Biochemist: The target is the GGDEF domain of the membrane protein-large ribosomal subunit bL9 fusion protein from Aster yellows witches'-broom phytoplasma.

Target sequence: KTLAIAMIAFDNLAESLIRYDLSEQSQIQGEYLSALSDYIEPYESYLKQLIDDRFLLLLNRQNLDKMLENKFSILDTIRNISHKYQLKVTLSMGIACWNLSYEKLATYSQNAIELAQKRGGDQVVVNIE

Starting nanobody: EVQLLESGGGEVQPGGSLRLSCAASGFTFSNYIMSWYRQAPGKQREWVSTIEIGGNTFYAESVKGRFTISRDNAKNTLYLQMSSLRAEDTAVYYCAANRDYTLGIIAFGPGANDYWGQGTLVTVKP

Predicted complex (target, then binder):
Amino acid sequence: KTLAIAMIAFDNLAESLIRYDLSEQSQIQGEYLSALSDYIEPYESYLKQLIDDRFLLLLNRQNLDKMLENKFSILDTIRNISHKYQLKVTLSMGIACWNLSYEKLATYSQNAIELAQKRGGDQVVVNIE
Amino acid sequence: EVQLLESGGGEVQPGGSLRLSCAASGFTFSNYIMSWYRQAPGKQREWVSTIEIGGNTFYAESVKGRFTISRDNAKNTLYLQMSSLRAEDTAVYYCAANRDYTLGIIAFGPGANDYWGQGTLVTVKP
């Protein structure tokens, strides 16, 4: 019944990859994308890549509750990849879950990820009813 | 000045138990979500457990059923009871504090923590 919208961004990814050639950049970006995709696979959800290193995720409240329970373990997974490559890449999410129109949910999720990023990233901000 | 001071680390045999404490000062402890993280040699710091203001607890899959997080707001102290310890639990354990946001906004993750302790070493002997 209740829809959640999450805005997702990799923090510092483009900047961190400047020192690599295009083939290496693509390989490293692929590892980050695969980790995110694998994390989301068990949930009834829809992930769409947006411009740059940003994504939109649609999921139901039940699956959001599961992510809340595990305190968004994807954050650790992304940091482990970054450690492997000695990069400063982390993940930020802004999530909204209210009984509202898609347009208002998108606005709330955008505001939430902006707050996460303003605070330095590497965090999930959840705005729920 | 804010301080988070961990204690209770040490050496223990496999299958053994330890209780970690984190003494907090310089902020209103009862208004903060408290967490434990750990960092094994050569690895990234990883989340272990969180206790929310209302007492709800959460655990990483790797420690569920073996670790218990608790807090005593009167003593401004966070605890981690560790049992059935394994070699893979060897790490420096850190406590961290995150201000709970009201009005339906809650933040999670390492970047959401306002304060960190210096860590206490736990070594599970081979």

Structural biologist: Every structure and every shift in binding here comes from prediction, not measurement.

Biochemist: Numbering straight along each chain, the first nanobody mutant is T50W+G104M+A107P. What happens?

Structural biologist: The starting design has no reliable placement on the target, so the old contacts in CDR2 and CDR3 are unknown. The mutant scores below it and is equally hard to place, leaving the cause open.

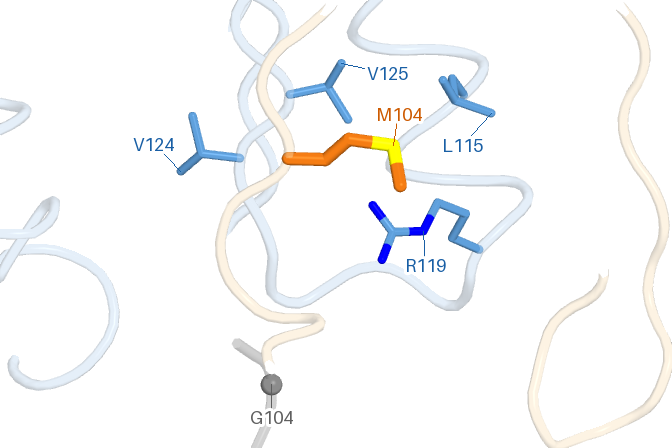
G104M near target L115, R119 and V125, with the old binder laid onto the new pose, the old side chain gray, the new one orange and target residues blue. Each close-up shows one of several predicted models, with close polar atoms joined by dashes; the text goes by what most predictions agree on, which may be fewer bonds.

Biochemist: What about F58Y+Y101P+P110D?

Structural biologist: This adds a hydroxyl in CDR2, while CDR3 gains one proline and trades another for an acid. It is a predicted loss against the start, with no trustworthy contacts to explain it.

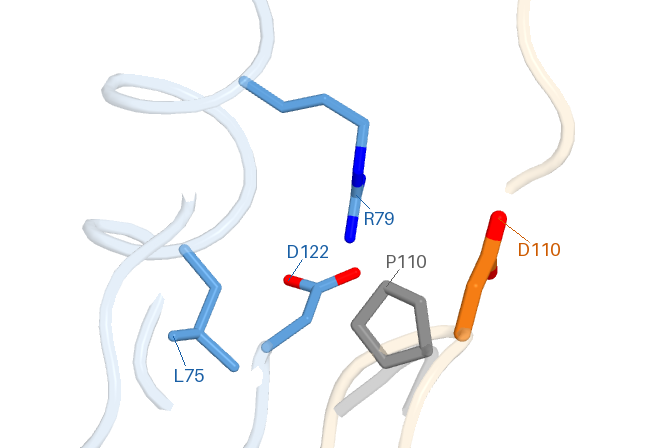
P110D with target L75, R79 and D122.

Biochemist: And Y101E+G104A+A112T, all in CDR3?

Structural biologist: An aromatic ring becomes an acid, and two small residues grow. The combination is predicted to impair binding, and the nanobody's position remains uncertain.

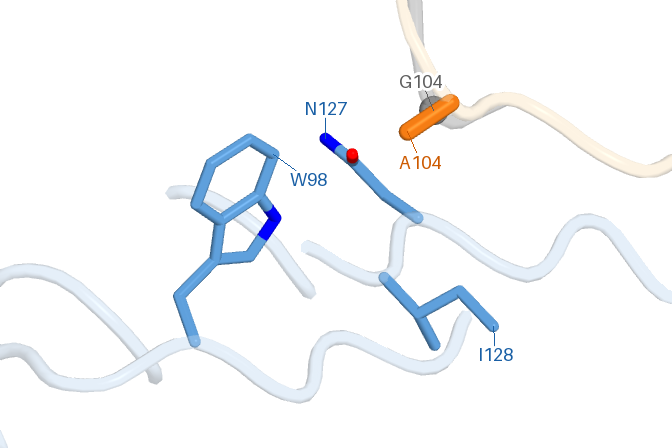
G104A with target W98, N127 and I128.

Biochemist: How does E52Y+I105L+I106Y fare?

Structural biologist: Tyrosines replace a CDR2 acid and a CDR3 isoleucine, and the neighboring isoleucine becomes leucine. It scores below the start, again without a credible complex to interpret.

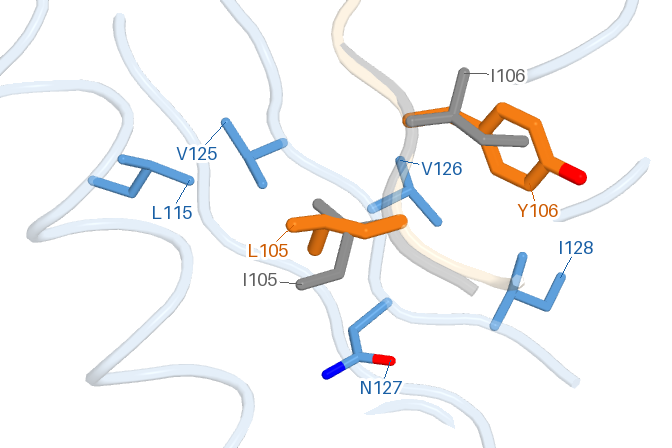
I105L+I106Y with target L115, V125, V126 and I128.

Biochemist: What does I105W+I106Y+G111K do?

Structural biologist: It gives CDR3 adjacent aromatics and puts a positive charge where a glycine was. The result is a predicted loss, and the structure is too doubtful to say why.

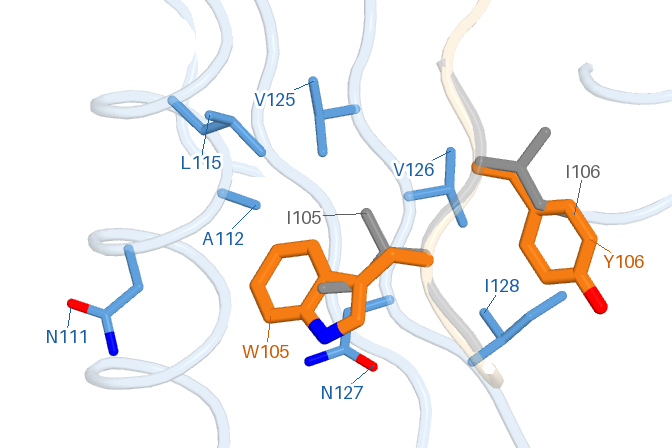
I105W+I106Y with target L115 and V125 through I128.

Biochemist: And Y101D+G111Y+A112R?

Structural biologist: CDR3 takes an acid near its beginning and two large side chains near its end. This scores below the start and finds no convincing site, so the starting design is still the incumbent.

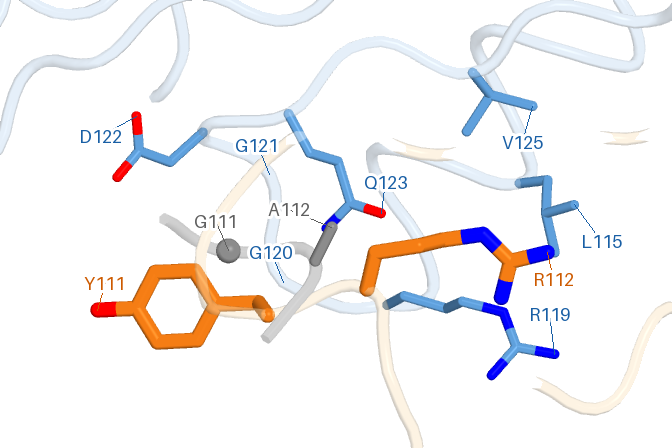
G111Y+A112R with target R119, D122 and Q123.

Biochemist: What comes of Y101L+G104H+F108Y?

Structural biologist: These CDR3 residues have no dependable contacts beforehand. The mutant brings a large predicted gain and becomes the incumbent, now with a well-defined pose. L101 rests against target L115 and R119. H104 lies against target W98 and E129, and both its backbone and its side chain hydrogen-bond to the backbone of target I128. Y108 nestles among target L68, K71, F72 and V126, pairing its backbone with target V124.

CDR3 thus appears to run along a target strand as in a beta sheet, with side chains anchoring it on largely nonpolar patches. The changes arrive together, so none can take sole credit.

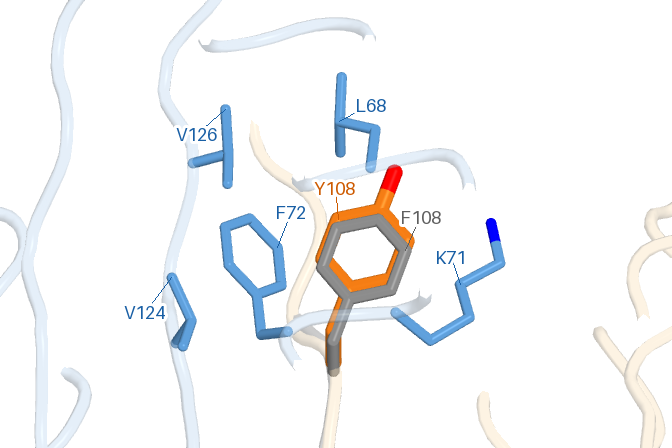
F108Y with target L68, K71, F72, V124 and V126.

Biochemist: From there, what about Y108I+P110R+A112S?

Structural biologist: Y108 occupies the patch around target F72, P110 leans on target R79 and D122, and the A112 backbone hydrogen-bonds to target R119. The mutant scores far below the incumbent and can no longer be placed reliably. Losing the aromatic anchor or bringing arginine near target R79 might be responsible.

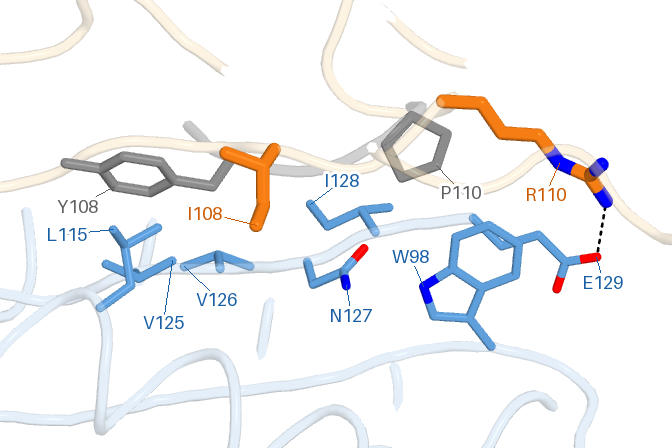
Y108I+P110R with target W98, L115 and V125 through E129, the old binder laid onto the new pose.

Biochemist: How about T50D+G111S?

Structural biologist: T50 touches target K71, while the G111 backbone hydrogen-bonds to target D122 and Q123. The pair is predicted to impair binding. D50 gains a salt bridge to target K71, and S111 makes its own hydrogen bond to target D122, but the glycine's backbone bonds vanish. So do the contacts of L101 with target L115, P110 with target D122 and A112 with target R119. A side chain at 111 may displace the loop, costing more than the salt bridge returns.

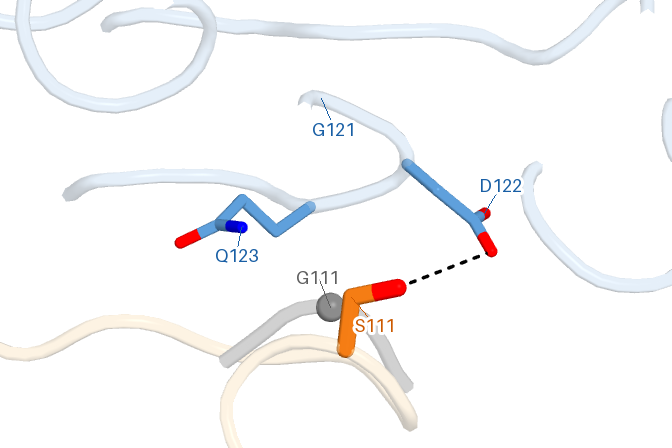
G111S with target G121, D122 and Q123.

Biochemist: What happens with F58Y+R99K+H104S?

Structural biologist: F58 lies against target E69 and K71, R99 has no lasting partner, and H104 engages target W98, I128 and E129. It is a predicted loss. Y58 keeps the same neighbors and K99 stays unengaged, but S104 gives up target E129 and the side-chain bond to target I128. Binder E46 also approaches the like-charged target D76, and A112 loses its bond to target R119. Serine may be too short to stand in for histidine.

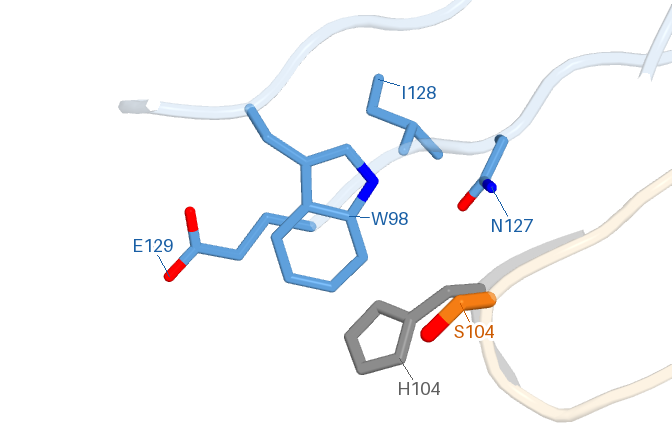
H104S with target W98, I128 and E129.

Biochemist: And F58Y+I106Y+P110A?

Structural biologist: F58 meets target E69 and K71, I106 only pairs its backbone with target V126, and P110 touches target R79 and D122. This scores above the incumbent and replaces it. Y106 preserves the pairing and also reaches target I128, Y58 keeps its partners, and A110 merely grazes the proline's. Covering that hydrophobic isoleucine with a ring is a plausible benefit, though I106Y is not isolated here. It also appears in two earlier losing mutants, so any advantage may need an already seated loop.

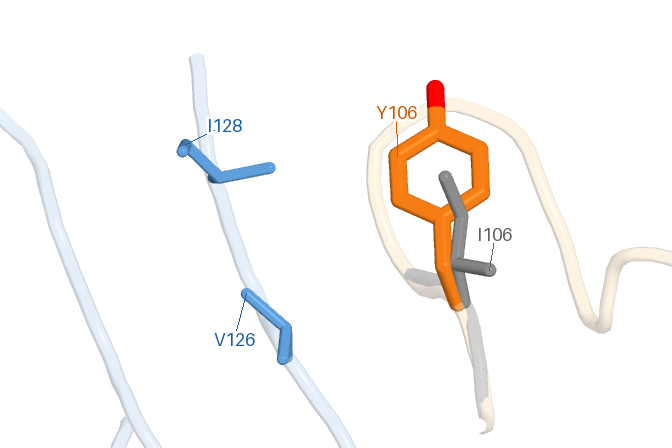
I106Y with target V126 and I128.

Biochemist: What does R99K+H104G+A110I give?

Structural biologist: R99 is unengaged, H104 sits against target W98 and E129, and A110 skims target R79 and D122. The mutant is predicted to impair binding. I110 makes fuller contact, but G104 retains only the backbone bond to target I128. In the framework, Q44 loses target R79 and W47 its bond to target D76. The missing ring at 104 probably outweighs anything gained at 110.

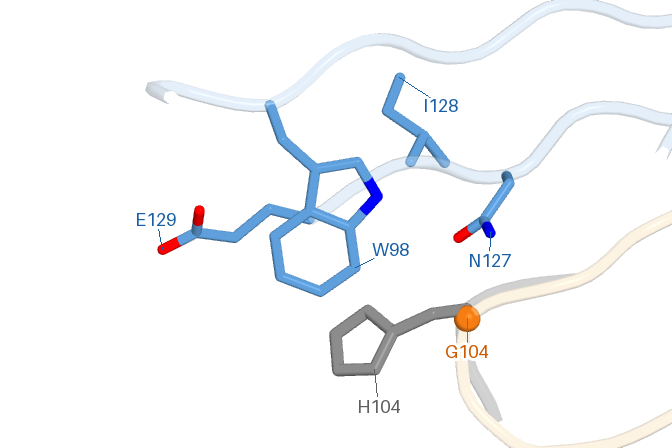
H104G with target W98, I128 and E129.

Biochemist: What about G54S+T102G?

Structural biologist: Neither G54 in CDR2 nor T102 in CDR3 touches the target consistently. The pair yields a predicted gain and is carried forward. The new residues have no steady partners either, and binder I105 loses contact with target N127, so the contacts do not explain the result. An effect on loop shape is only a guess.

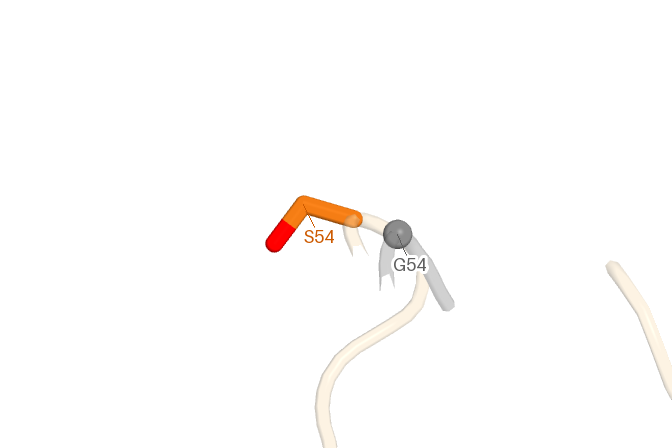
G54S, with no target residue near enough to draw.

Biochemist: How does H104M+A107W compare?

Structural biologist: H104 holds its place by target W98, I128 and E129, while A107 just brushes target R119 and Q123 through V125. The predicted loss is large, and the pose becomes uncertain. Tryptophan may not fit where alanine lies along the strand, although removing the histidine could also matter.

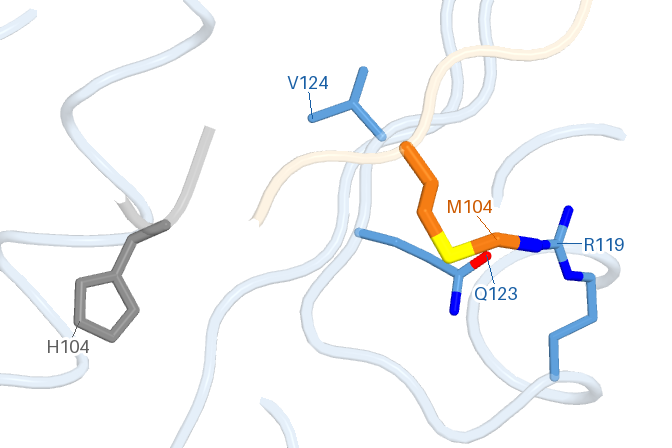
H104M with target R119, Q123 and V124, the old binder laid onto the new pose.

Biochemist: And S54D+N56S+H104Y?

Structural biologist: S54 and N56 lack stable contacts, and H104 has the same partners as before. The mutant scores about level with the incumbent, which stays. The CDR2 positions remain free. Y104 covers target W98, I128 and E129 and keeps the backbone bond, though not histidine's side-chain bond, while Y108 loses target K71. Another ring seems acceptable at 104, perhaps because extra packing offsets the missing bond.

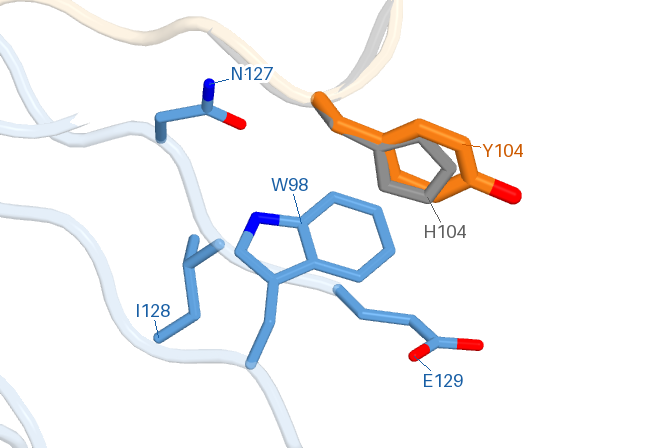
H104Y with target W98, I128 and E129.

Biochemist: What about N98G+L101P+H104Y?

Structural biologist: Binder N98 has no regular partner, L101 touches target L115, R119 and V125, and H104 sits by target W98. This one scores below the incumbent. Y104 behaves as before, but P101 no longer reaches target V125. W47 also loses target N70, T50 loses target K71, and A112 its bond to target R119. Since H104Y is tolerated in the previous mutant, suspicion falls on the proline or glycine, either of which could reshape CDR3.

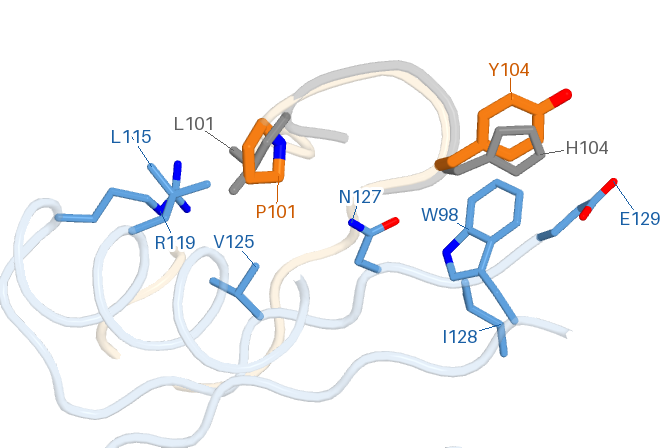
H104Y+L101P with target W98, L115, R119, V125 and I128.

Biochemist: What follows from Y58N+H104R+G111N?

Structural biologist: Y58 spans target E69 and K71, H104 bonds to target I128, and the G111 backbone bonds to target D122 and Q123. The outcome is a predicted loss. N58 hydrogen-bonds to target K71 but leaves E69, and R104 keeps histidine's packing without its side-chain bond. N111 touches target D122 and bonds to the backbone of target G121, giving up the glycine's bonds. Framework contacts with target R79 and H83 drop away too. The echo of G111S suggests that 111 suits glycine, though neither replacement appears alone.

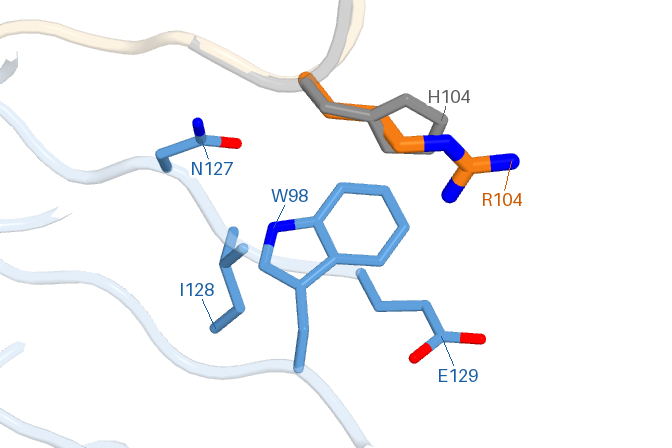
H104R with target W98, I128 and E129.

Biochemist: And L101W+Y108S?

Structural biologist: L101 covers target L115, R119 and V125, and Y108 contacts target L68, K71, F72 and V126. Together the changes are predicted to impair binding. W101 finds no new partners, while S108 keeps only target F72 and the backbone bond to target V124. Y106 moves from target I128 to L68 and V126, and I105 picks up target V125. The loop seems to compensate only partly for the missing ring.

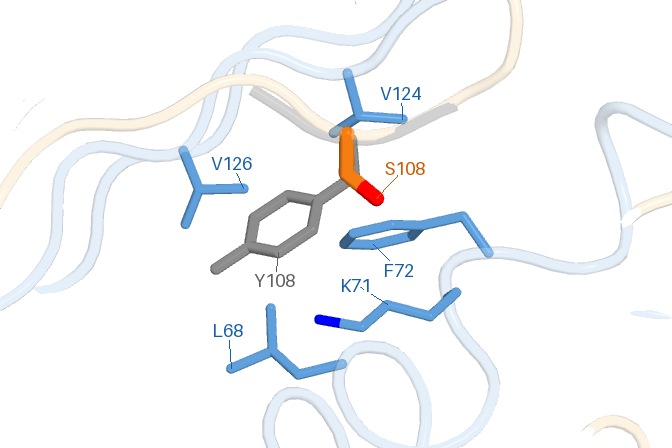
Y108S with target L68, K71, F72, V124 and V126.

Biochemist: Which design comes out best overall?

Structural biologist: The one carrying G54S+F58Y+Y101L+T102G+G104H+I106Y+F108Y+P110A. It scores far above the start and has a confidently predicted interface.

Final sequence: EVQLLESGGGEVQPGGSLRLSCAASGFTFSNYIMSWYRQAPGKQREWVSTIEISGNTYYAESVKGRFTISRDNAKNTLYLQMSSLRAEDTAVYYCAANRDLGLHIYAYGAGANDYWGQGTLVTVKP

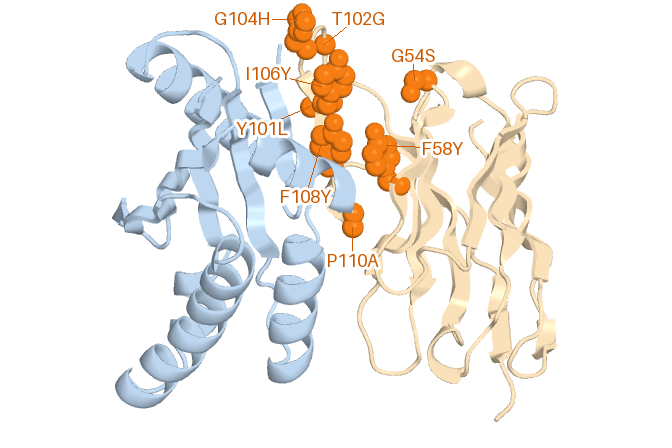
The final complex, with the target pale blue, the binder pale orange and side chains that differ from the start as orange spheres.

Biochemist: So what does this target want from a binder?

Structural biologist: The predictions favor a CDR3 that pairs with the target's backbone, with binder positions 104, 106, 108 and 111 facing target I128, V126, V124 and D122, respectively. They favor histidine or tyrosine at 104 beside target W98, tyrosine at 106 over target I128, and tyrosine at 108 in the patch around target F72. Leucine suits 101, against target L115, while 107 seems best kept small and 111 left as glycine.

The target's helices provide a second surface. Binder T50, E52 and Y58 surround target K71, with E52 forming a salt bridge, and framework G42 and Q44 through W47 meet the stretch from target N70 to H83.

The predictions argue against removing the rings at 104 or 108, adding bulk at 107 or 111, or putting proline at 101. These are inferences from grouped changes, but they suggest that a new salt bridge or hydrogen bond is a poor trade if it disturbs the backbone pairing.